Changing a nanobody against a SnoaL-like domain-containing protein

The target is a SnoaL-like domain-containing protein from Frankiaceae: MSSPVGRNDIVVGAGADPAGADTIVELLTLGLSAWTERDADRRRKILADCCAPDVVYVSPLGAATGLDQFTDLIGEVQRGYPGYRPVRTTAIDLHHRNARLEWAFRDSAGRTTLTGLDILVFSDEPLIVAMTAFFGPTPPIRYTYGSVGLPR

The starting nanobody, numbered sequentially along its chain: QVQLVESGGGLVQAGGSLRLSCAASGSISSINRMGWYRQAPGKERELVAAISSSGRIFYADSVKGRFTISRDNAKNTVYLQMNSLKPEDTAVYYCNFYDFGGYKGSGPSGRYWGKGTPVTVSS

The predicted pose of the binder on its target:
């Protein structure tokens, strides 16, 4: 097993209990696995194990509320990126009940075709209640003023 | 209507054991998550343990290693084996069933609570 899952894969910040870290890593690992499960019934069961039933997902691809819509949205993404799988590329950064992480979609040759950042919110159960995703590299500042720099 | 019937609470000496059970009946489409919460006087209700339909388990840190949750899907029943009980485990224990509904299936979804069963651990 060479998974990066474990305490070294998570930074536990303010308002979060270090003893709960393994559970958060497990939830996020399970949630990521839904993106490679092609059977809609099995994908929904995966999501039900890590998400609240009224979970909200929002990304540039659209919005989903609830397990059924989220299951269907993931299926649409899979059809647009056949054979691709997401890989988490950063540690999980956790404070209170919020987490951020980055990921990449990689093909069978290991080439990255899409990257992104997820922000997640958890309940006290814990379950994922919200996911907001941004795609692509964080946009650089192109024009600044004063002490933060000058335009290039 | 889903009805939850709890049993197994009571008074026990510190270091002792109790086994709680909670069965669901009525119109059930699918029970995705079963769990136990507790509330001590003057405190907020807290999650103690939960188990999903696939067998994934969560324990609060305060009970890890001492409590064991299990479920019997055929009977729609959840159990909590509580060992090495401490006075700080004294609380009313509530079972909770979370019916997430089936994928595009019929029937209601909902979250159901038992009436609670008191547990008192004397020192």
């Amino acid at each position: 097993m060479s998974s990066p899952v474990g305490r070294n894969d998570i930074v536990v910040g303010a308002g979060a209990d270090p003893a709960g870290a393994d559970t958060i890593v497990e939830l996020l690992t399970l949630g990521l696995s839904a993106w490679t499960e092609r059977d809609a019934d099995r994908r929904r069961k995966i999501l039900a194990d890590c998400c609240a039933p009224d979970v909200v997902y929002v990304s540039p691809l659209g919005a989903a509320t609830g397990l059924d819509q989220f299951t269907d949205l993931i299926g649409e993404v899979q059809r647009g990126y056949p054979g691709y799988r997401p890989v988490r590329t950063t540690a999980i950064d956790l404070h209170h009940r919020n987490a951020r992480l980055e990921w990449a979609f990689r093909d069978s040759a290991g080439r990255t075709t899409l990257t992104g950042l997820d922000i997640l919110v958890f309940s006290d159960e814990p379950l994922i209640v919200a996911m907001t995703a941004f795609f692509g590299p964080t946009p650089p500042i192109r024009y600044t003023y004063g002490s933060v720099g000058l335009p290039r | 209507q889903v009805q939850l019937v709890e049993s197994g609470g009571g008074l026990v000496q510190a270091g002792g054991s109790l086994r709680l059970s909670c069965a669901a009946s009525g119109s059930i489409s699918s029970i995705n998550r079963m769990g136990w919460y507790r509330q001590a006087p003057g405190k907020e209700r807290e999650l103690v343990a939960a188990i999903s339909s696939s067998g994934r388990i969560f324990y609060a840190d305060s009970v890890k290693g001492r409590f064991t949750i299990s479920r019997d899907n055929a009977k729609n029943t959840v159990y909590l084996q509580m060992n090495s009980l401490k006075p700080e485990d004294t609380a009313v224990y509530y079972c909770n069933f979370y019916d997430f509904g089936g994928y595009k299936g019929s029937g209601p979804s909902g979250r159901y609570w038992g009436k609670g069963t008191p547990v008192t651990v004397s020192s």

All structures and binding outcomes here come from prediction, and none has been measured.

1. In simulations of the complex, the R111V variant binds less favorably than the starting design, our first template. Arg111, in the binder's CDR3, forms a salt bridge with Glu125 in a target loop. Valine is short and uncharged, and the variant has no reliable docked structure, so that charge pairing probably matters. The template stays.

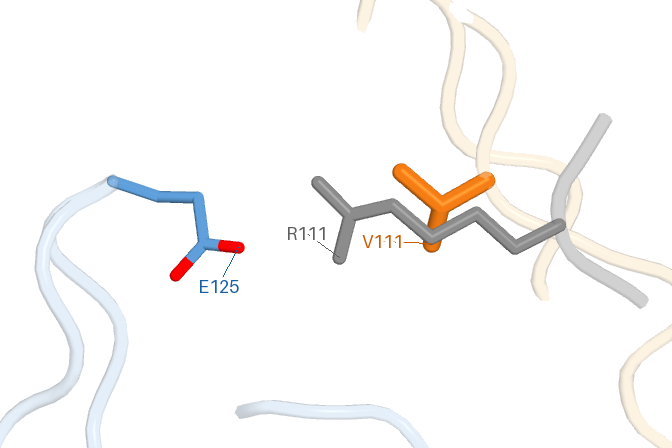
R111V beside target Glu125, with the old side chain in gray, the new one in orange and the target's residues in blue. Dashes in these pictures mark polar contacts in a single prediction; the text goes by what most predictions agree on, which may be fewer bonds.

2. The G102V variant shows reduced predicted binding. Gly102 in CDR3 only grazes the target's Arg44, and with valine the complex cannot be modelled with confidence. There is little contact to lose here, so the cause may be how the loop accommodates a hydrophobic side chain. Glycine stays.

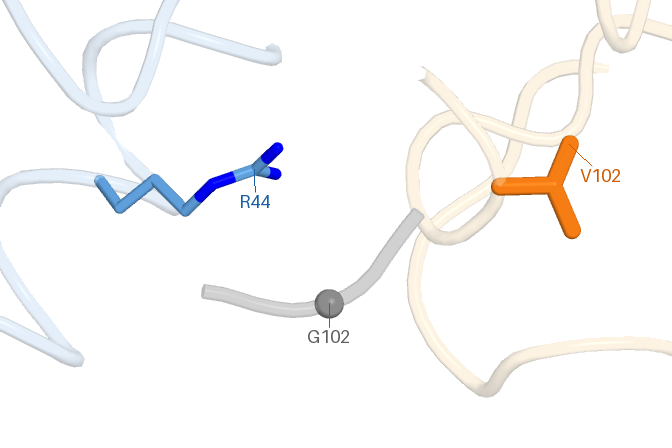
G102V near target Arg44, overlaid on the template's pose.

3. G102I in the binder is expected to lower affinity. Isoleucine resembles valine and likewise leaves the placement uncertain. Together they suggest that this spot near the target's charged Arg44 is ill suited to a branched hydrocarbon. The template is unchanged.

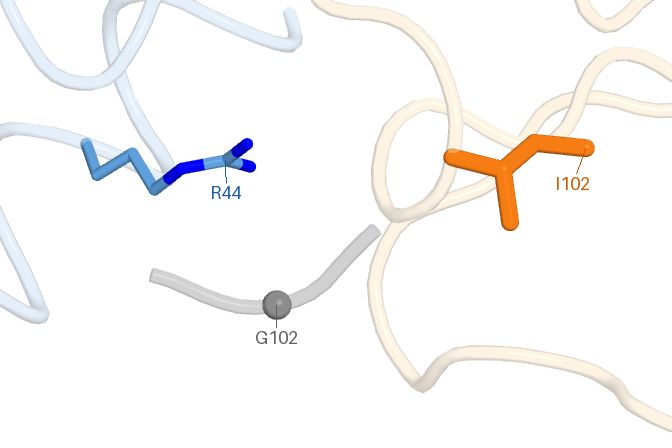
G102I near target Arg44, overlaid on the template's pose.

4. The Y98W variant's modelled grip is much tighter than before. Tyr98 in CDR3 rests against the target's Pro53, while tryptophan also reaches Glu125 and Leu127. Elsewhere, binder Ile31 gains contact with target Lys45. A more hydrophobic side chain plausibly suits the surface offered by the proline and the carbon portion of the glutamate. This variant becomes the template.

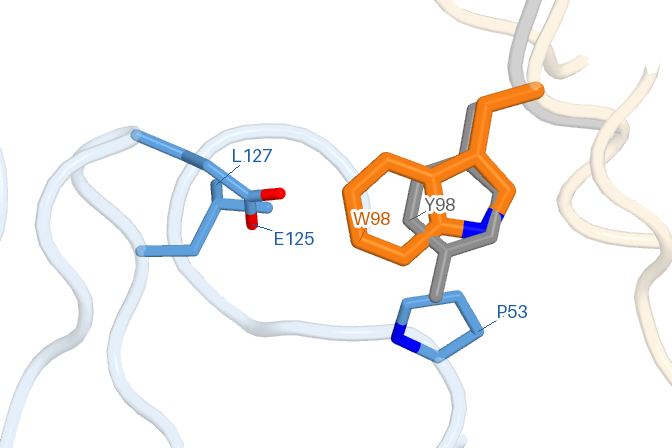
Y98W with target Pro53, Glu125 and Leu127.

5. With I31Q in place, the target is predicted to be engaged better than by the template. Ile31 in CDR1 leans on Lys45 of a target helix. Glutamine keeps that contact, extends to Arg44 and Ala48, and hydrogen bonds to Arg44. Its polar tip likely suits these basic neighbors better than a hydrocarbon does. The mutation is carried forward.

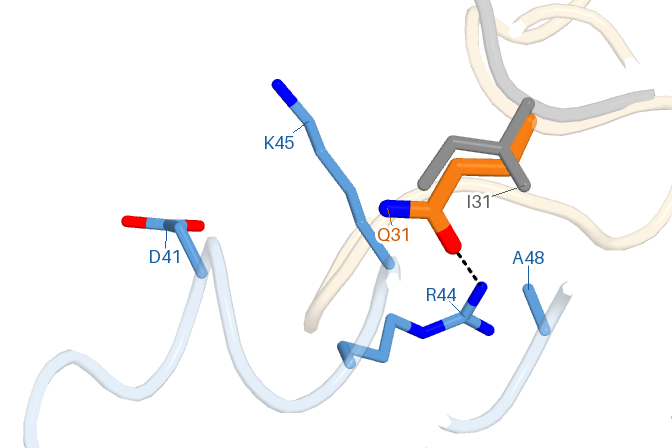
I31Q with target Asp41, Arg44, Lys45 and Ala48.

6. Set against the template, Y103F is computed to be far worse. Tyr103 in CDR3 lies across the target's Ala40, Asp41, Arg44, Asp68, Thr71 and Asp72, and hydrogen bonds to Asp72. Phenylalanine lacks the hydroxyl and yields no dependable complex. A wholly nonpolar ring may be a poor match for so charged a patch. Tyrosine stays.

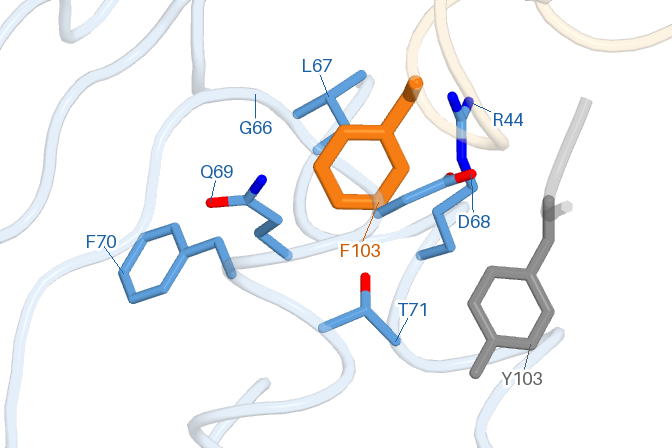
Y103F near target Arg44, Asp68 and Thr71, overlaid on the template's pose.

7. In the simulated complex, the F58Q variant binds far less favorably than the template. Phe58 in CDR2 sits against the target's Thr23 and Pro126, and with glutamine no convincing arrangement emerges. Aromatic rings stack well on proline, which a flexible amide probably cannot imitate. The mutation is dropped.

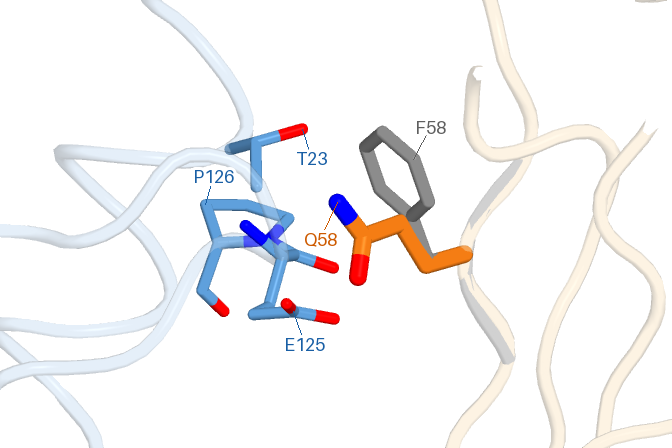
F58Q near target Thr23, Glu125 and Pro126, overlaid on the template's pose.

8. The W98I variant shows essentially unchanged predicted binding. Isoleucine retains tryptophan's contacts with target Pro53 and Glu125 but misses Leu127. Binder Gln31 loses its packing against Arg44 and Ala48, and binder Arg33 loses Leu127, while Arg111 gains a salt bridge to target Asp54. That bridge may offset the losses, and an aromatic ring seems optional here. The template keeps Trp98.

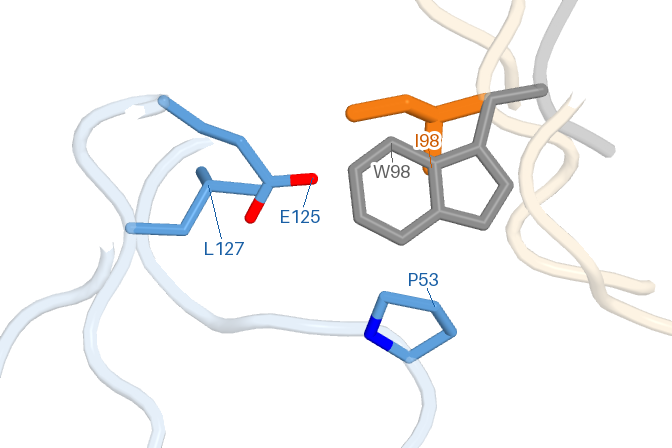
W98I with target Pro53, Glu125 and Leu127.

9. Y103K in the binder is expected to leave affinity about intact. Lysine makes no lasting contact in place of tyrosine's many, and two backbone hydrogen bonds vanish, from binder Gly101 to target Arg44 and from binder Lys104 to target Asp68. The contacts do not explain this tolerance, but it means the lost hydroxyl cannot alone account for step 6. The template stays.

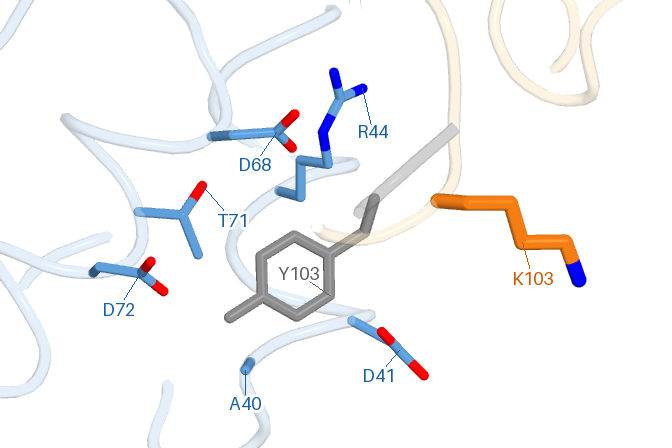
Y103K with target Asp41, Arg44, Asp68 and Asp72.

10. With F100W and Y103R together, the modelled grip is much looser than before. In CDR3, tryptophan keeps Phe100's packing on target Ala48, Pro53 and Leu67 and adds Leu127, but loses the backbone hydrogen bond to Arg44. Arg103 forms a salt bridge with target Asp41, yet covers only Asp41 and Arg44 of tyrosine's broad patch.

Binder Gly102 and Gly105 gain backbone bonds to Arg44 and Asp68, while Gln31 loses target Ala48 and Arg33 loses Leu127. The loop appears to settle differently, though neither mutation can be blamed alone. Both are discarded.

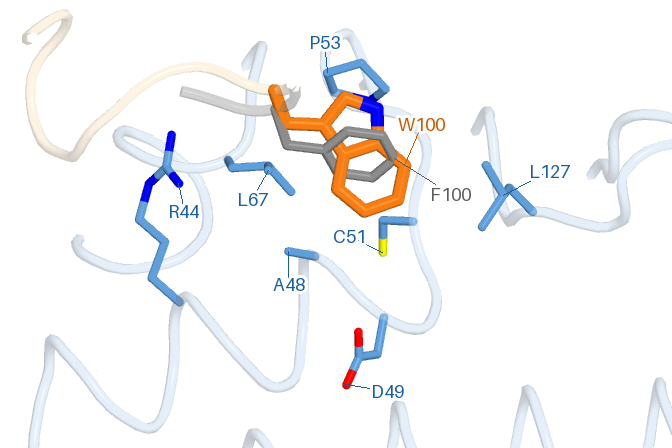
F100W with target Arg44, Ala48, Pro53, Leu67 and Leu127.

11. With R33L in place, predicted engagement is far worse than the template's. Arg33 in CDR1 hydrogen bonds to the backbone of target Glu125 and lies against both that residue and Leu127. Leucine has no side-chain donor, and the variant finds no trustworthy position on the target. Hydrophobic packing alone seems insufficient, so arginine stays.

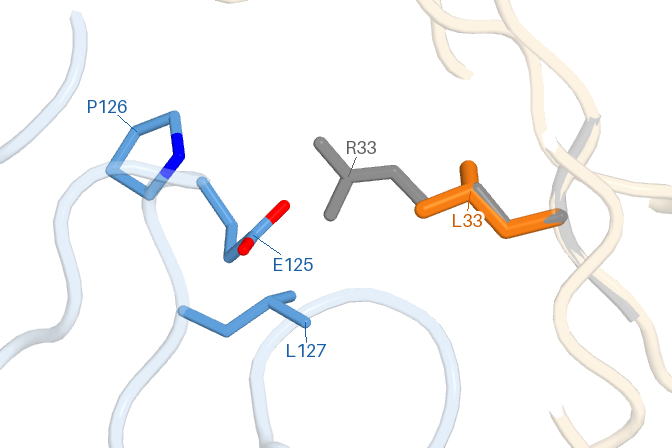
R33L near target Glu125, Pro126 and Leu127, overlaid on the template's pose.

12. Compared with the template, R33W is computed to be worse. Tryptophan keeps contact with target Leu127 but abandons Glu125, instead touching Asp49 and hydrogen bonding to the backbone of Ala48. Binder Trp98 also loses Glu125. The new bond may explain why the cost is smaller than with leucine, but both replacements point to the value of holding Glu125. Arg33 is retained.

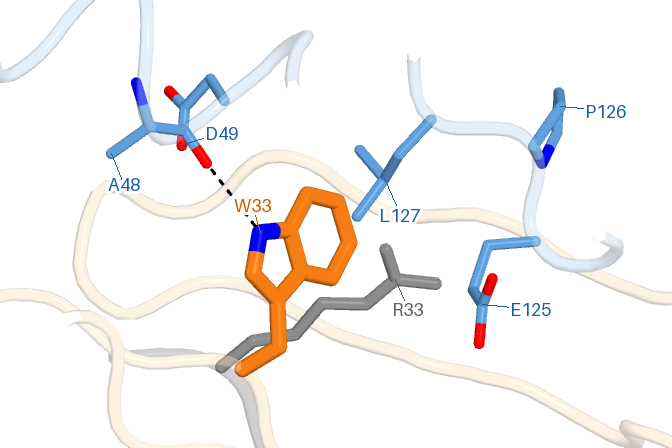
R33W with target Ala48, Asp49, Glu125 and Leu127.

13. In simulations, the Q31T variant binds far less favorably than the template. Gln31 hydrogen bonds to target Arg44 and also touches Lys45 and Ala48, whereas threonine gives no credible bound structure. Its hydroxyl lies close to the backbone and may fall short of Arg44, so being polar is apparently not enough. Glutamine stays.

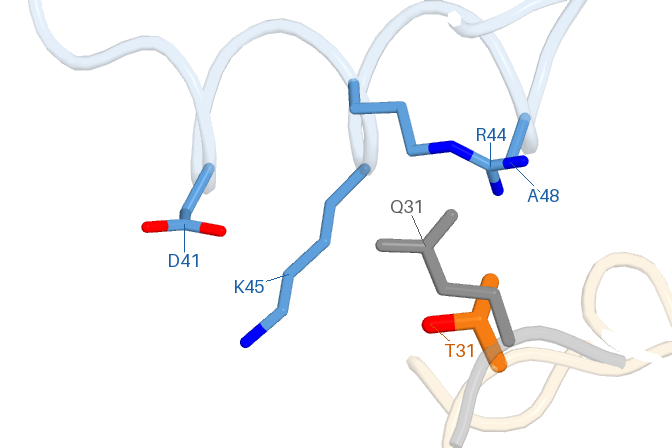
Q31T near target Arg44, Lys45 and Ala48, overlaid on the template's pose.

14. The S54K variant shows sharply reduced predicted binding. Ser54 in CDR2 hydrogen bonds to the target's Asp49, and with lysine the docking becomes unreliable. A positive charge looks attractive beside an aspartate, but the long chain may overshoot it or be repelled by the target's nearby Lys45. Serine stays.

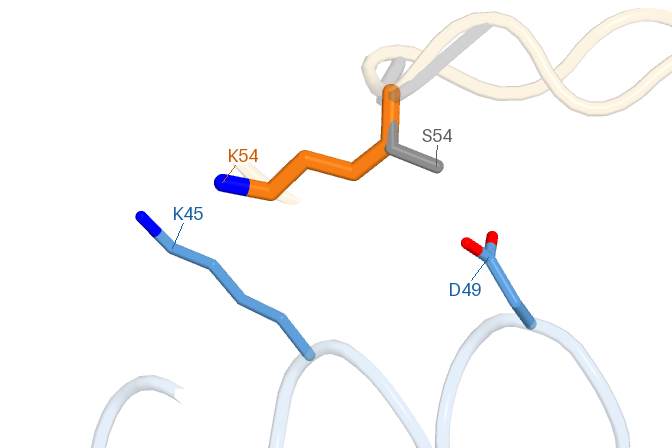
S54K near target Lys45 and Asp49, overlaid on the template's pose.

15. K104R in the binder is expected to lower affinity greatly. In the template, Lys104 of CDR3 bonds to target Asp68 through its backbone. Arginine preserves the charge and could in principle make the same bond, yet no well-defined complex results. The contacts offer no explanation, and the template is unchanged.

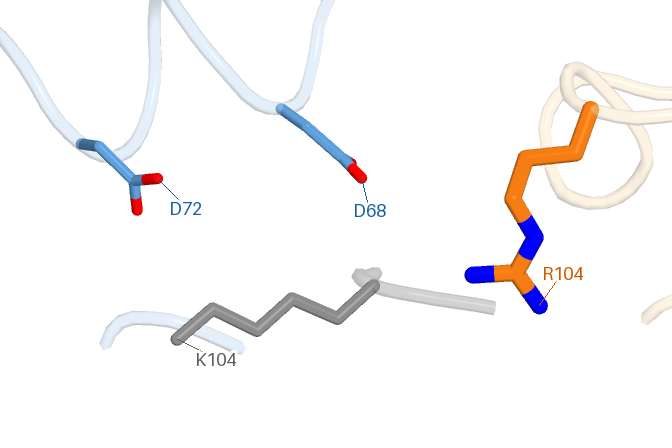
K104R near target Asp68 and Asp72, overlaid on the template's pose.

16. With Q31D and G102T together, the modelled grip is tighter than before. Asp31 replaces glutamine's hydrogen bond with salt bridges to target Arg44 and Lys45, and still touches Ala48. Thr102, like the glycine, only brushes Arg44 and Asp68. Binder Arg33 gains a salt bridge to Glu125, and binder Pro108 meets target Pro53.

Charge pairing at position 31 is a plausible contributor, but neither mutation is tested alone. Threonine's presence does show that position 102 need not be glycine, at least alongside Asp31. Both mutations enter the template.

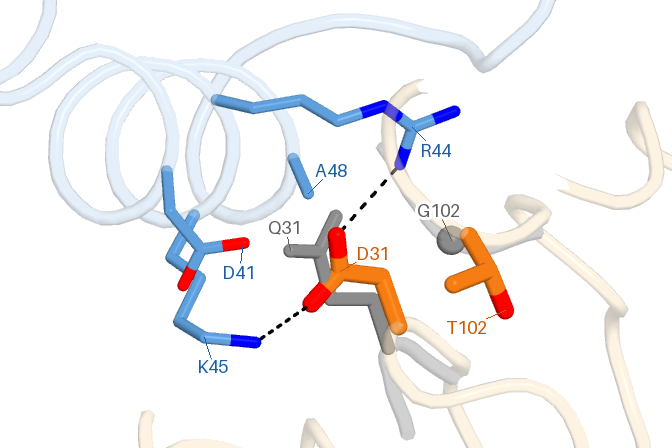
Q31D and G102T with target Asp41, Arg44, Lys45 and Ala48.

17. With F100Y and G101L in place, the target is predicted to be engaged far worse than by the template. Tyr100 retains target Ala48, Pro53 and Leu67 but loses Leu127, and Leu101 scarcely meets Arg44. Both positions give up their backbone hydrogen bonds to that arginine. Binder Asp31 loses Lys45 and Ala48, and Tyr103 trades target Ala40 for Asp54. Either mutation could be displacing the loop, and neither is kept.

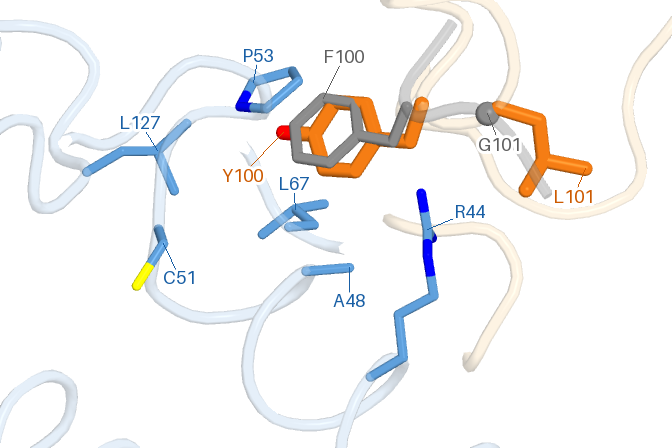
F100Y and G101L with target Arg44, Ala48, Pro53, Leu67 and Leu127.

18. Against the template, S30G with D31G is computed to be worse. In CDR1, Ser30 only skims target Lys45, whereas Asp31 pairs with Arg44 and Lys45 and touches Ala48. Neither glycine holds a persistent contact, and binder Arg33 loses its salt bridge to Glu125. The missing charge pairs are a likely cause, although a more flexible loop could also contribute. The template stays.

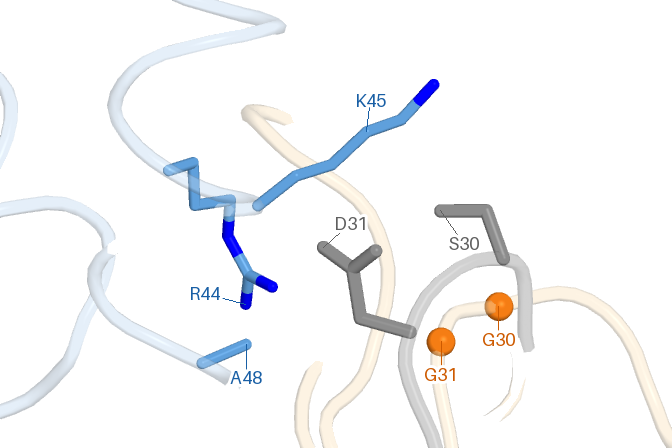
S30G and D31G with target Arg44, Lys45 and Ala48.

The best design overall is the template from step 16, carrying I31D, Y98W and G102T relative to the start. It has a confidently modelled interface and is predicted to bind far better than the starting nanobody.

Its sequence: QVQLVESGGGLVQAGGSLRLSCAASGSISSDNRMGWYRQAPGKERELVAAISSSGRIFYADSVKGRFTISRDNAKNTVYLQMNSLKPEDTAVYYCNFWDFGTYKGSGPSGRYWGKGTPVTVSS

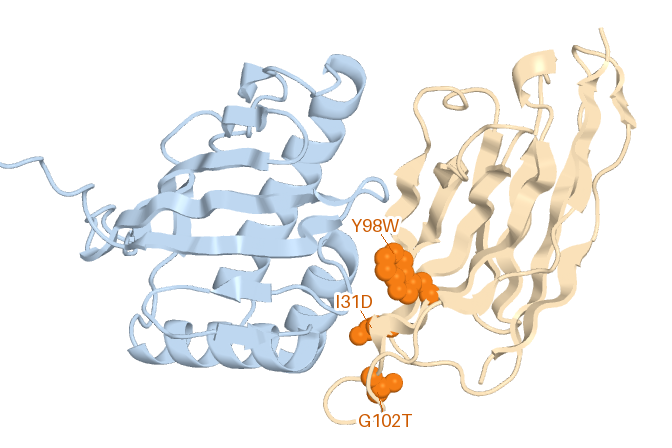
The whole final complex, with the target in pale blue, the binder in pale orange and the side chains that differ from the start as orange spheres.

The predictions favor a binder that answers the target's charges on both sides of a hydrophobic patch. The target's Arg44 and Lys45 are best met by aspartate at binder position 31, with glutamine also serving, and by backbone bonds to Arg44 from Phe100 and Gly101. Target Glu125 calls for the binder's Arg33 and Arg111, and Asp49 for the small hydroxyl of Ser54. The patch around target Pro53, Leu67 and Leu127 suits tryptophan or isoleucine at binder position 98 alongside Phe100, while target Pro126 suits the ring of Phe58.

The same predictions favor tyrosine or lysine over phenylalanine at binder position 103, and keeping Lys104. They argue against hydrophobic replacements for either arginine, valine or isoleucine at 102, threonine at 31, lysine at 54 and glutamine at 58. Paired mutations that enlarge position 100 or strip positions 30 and 31 to glycine are also disfavored.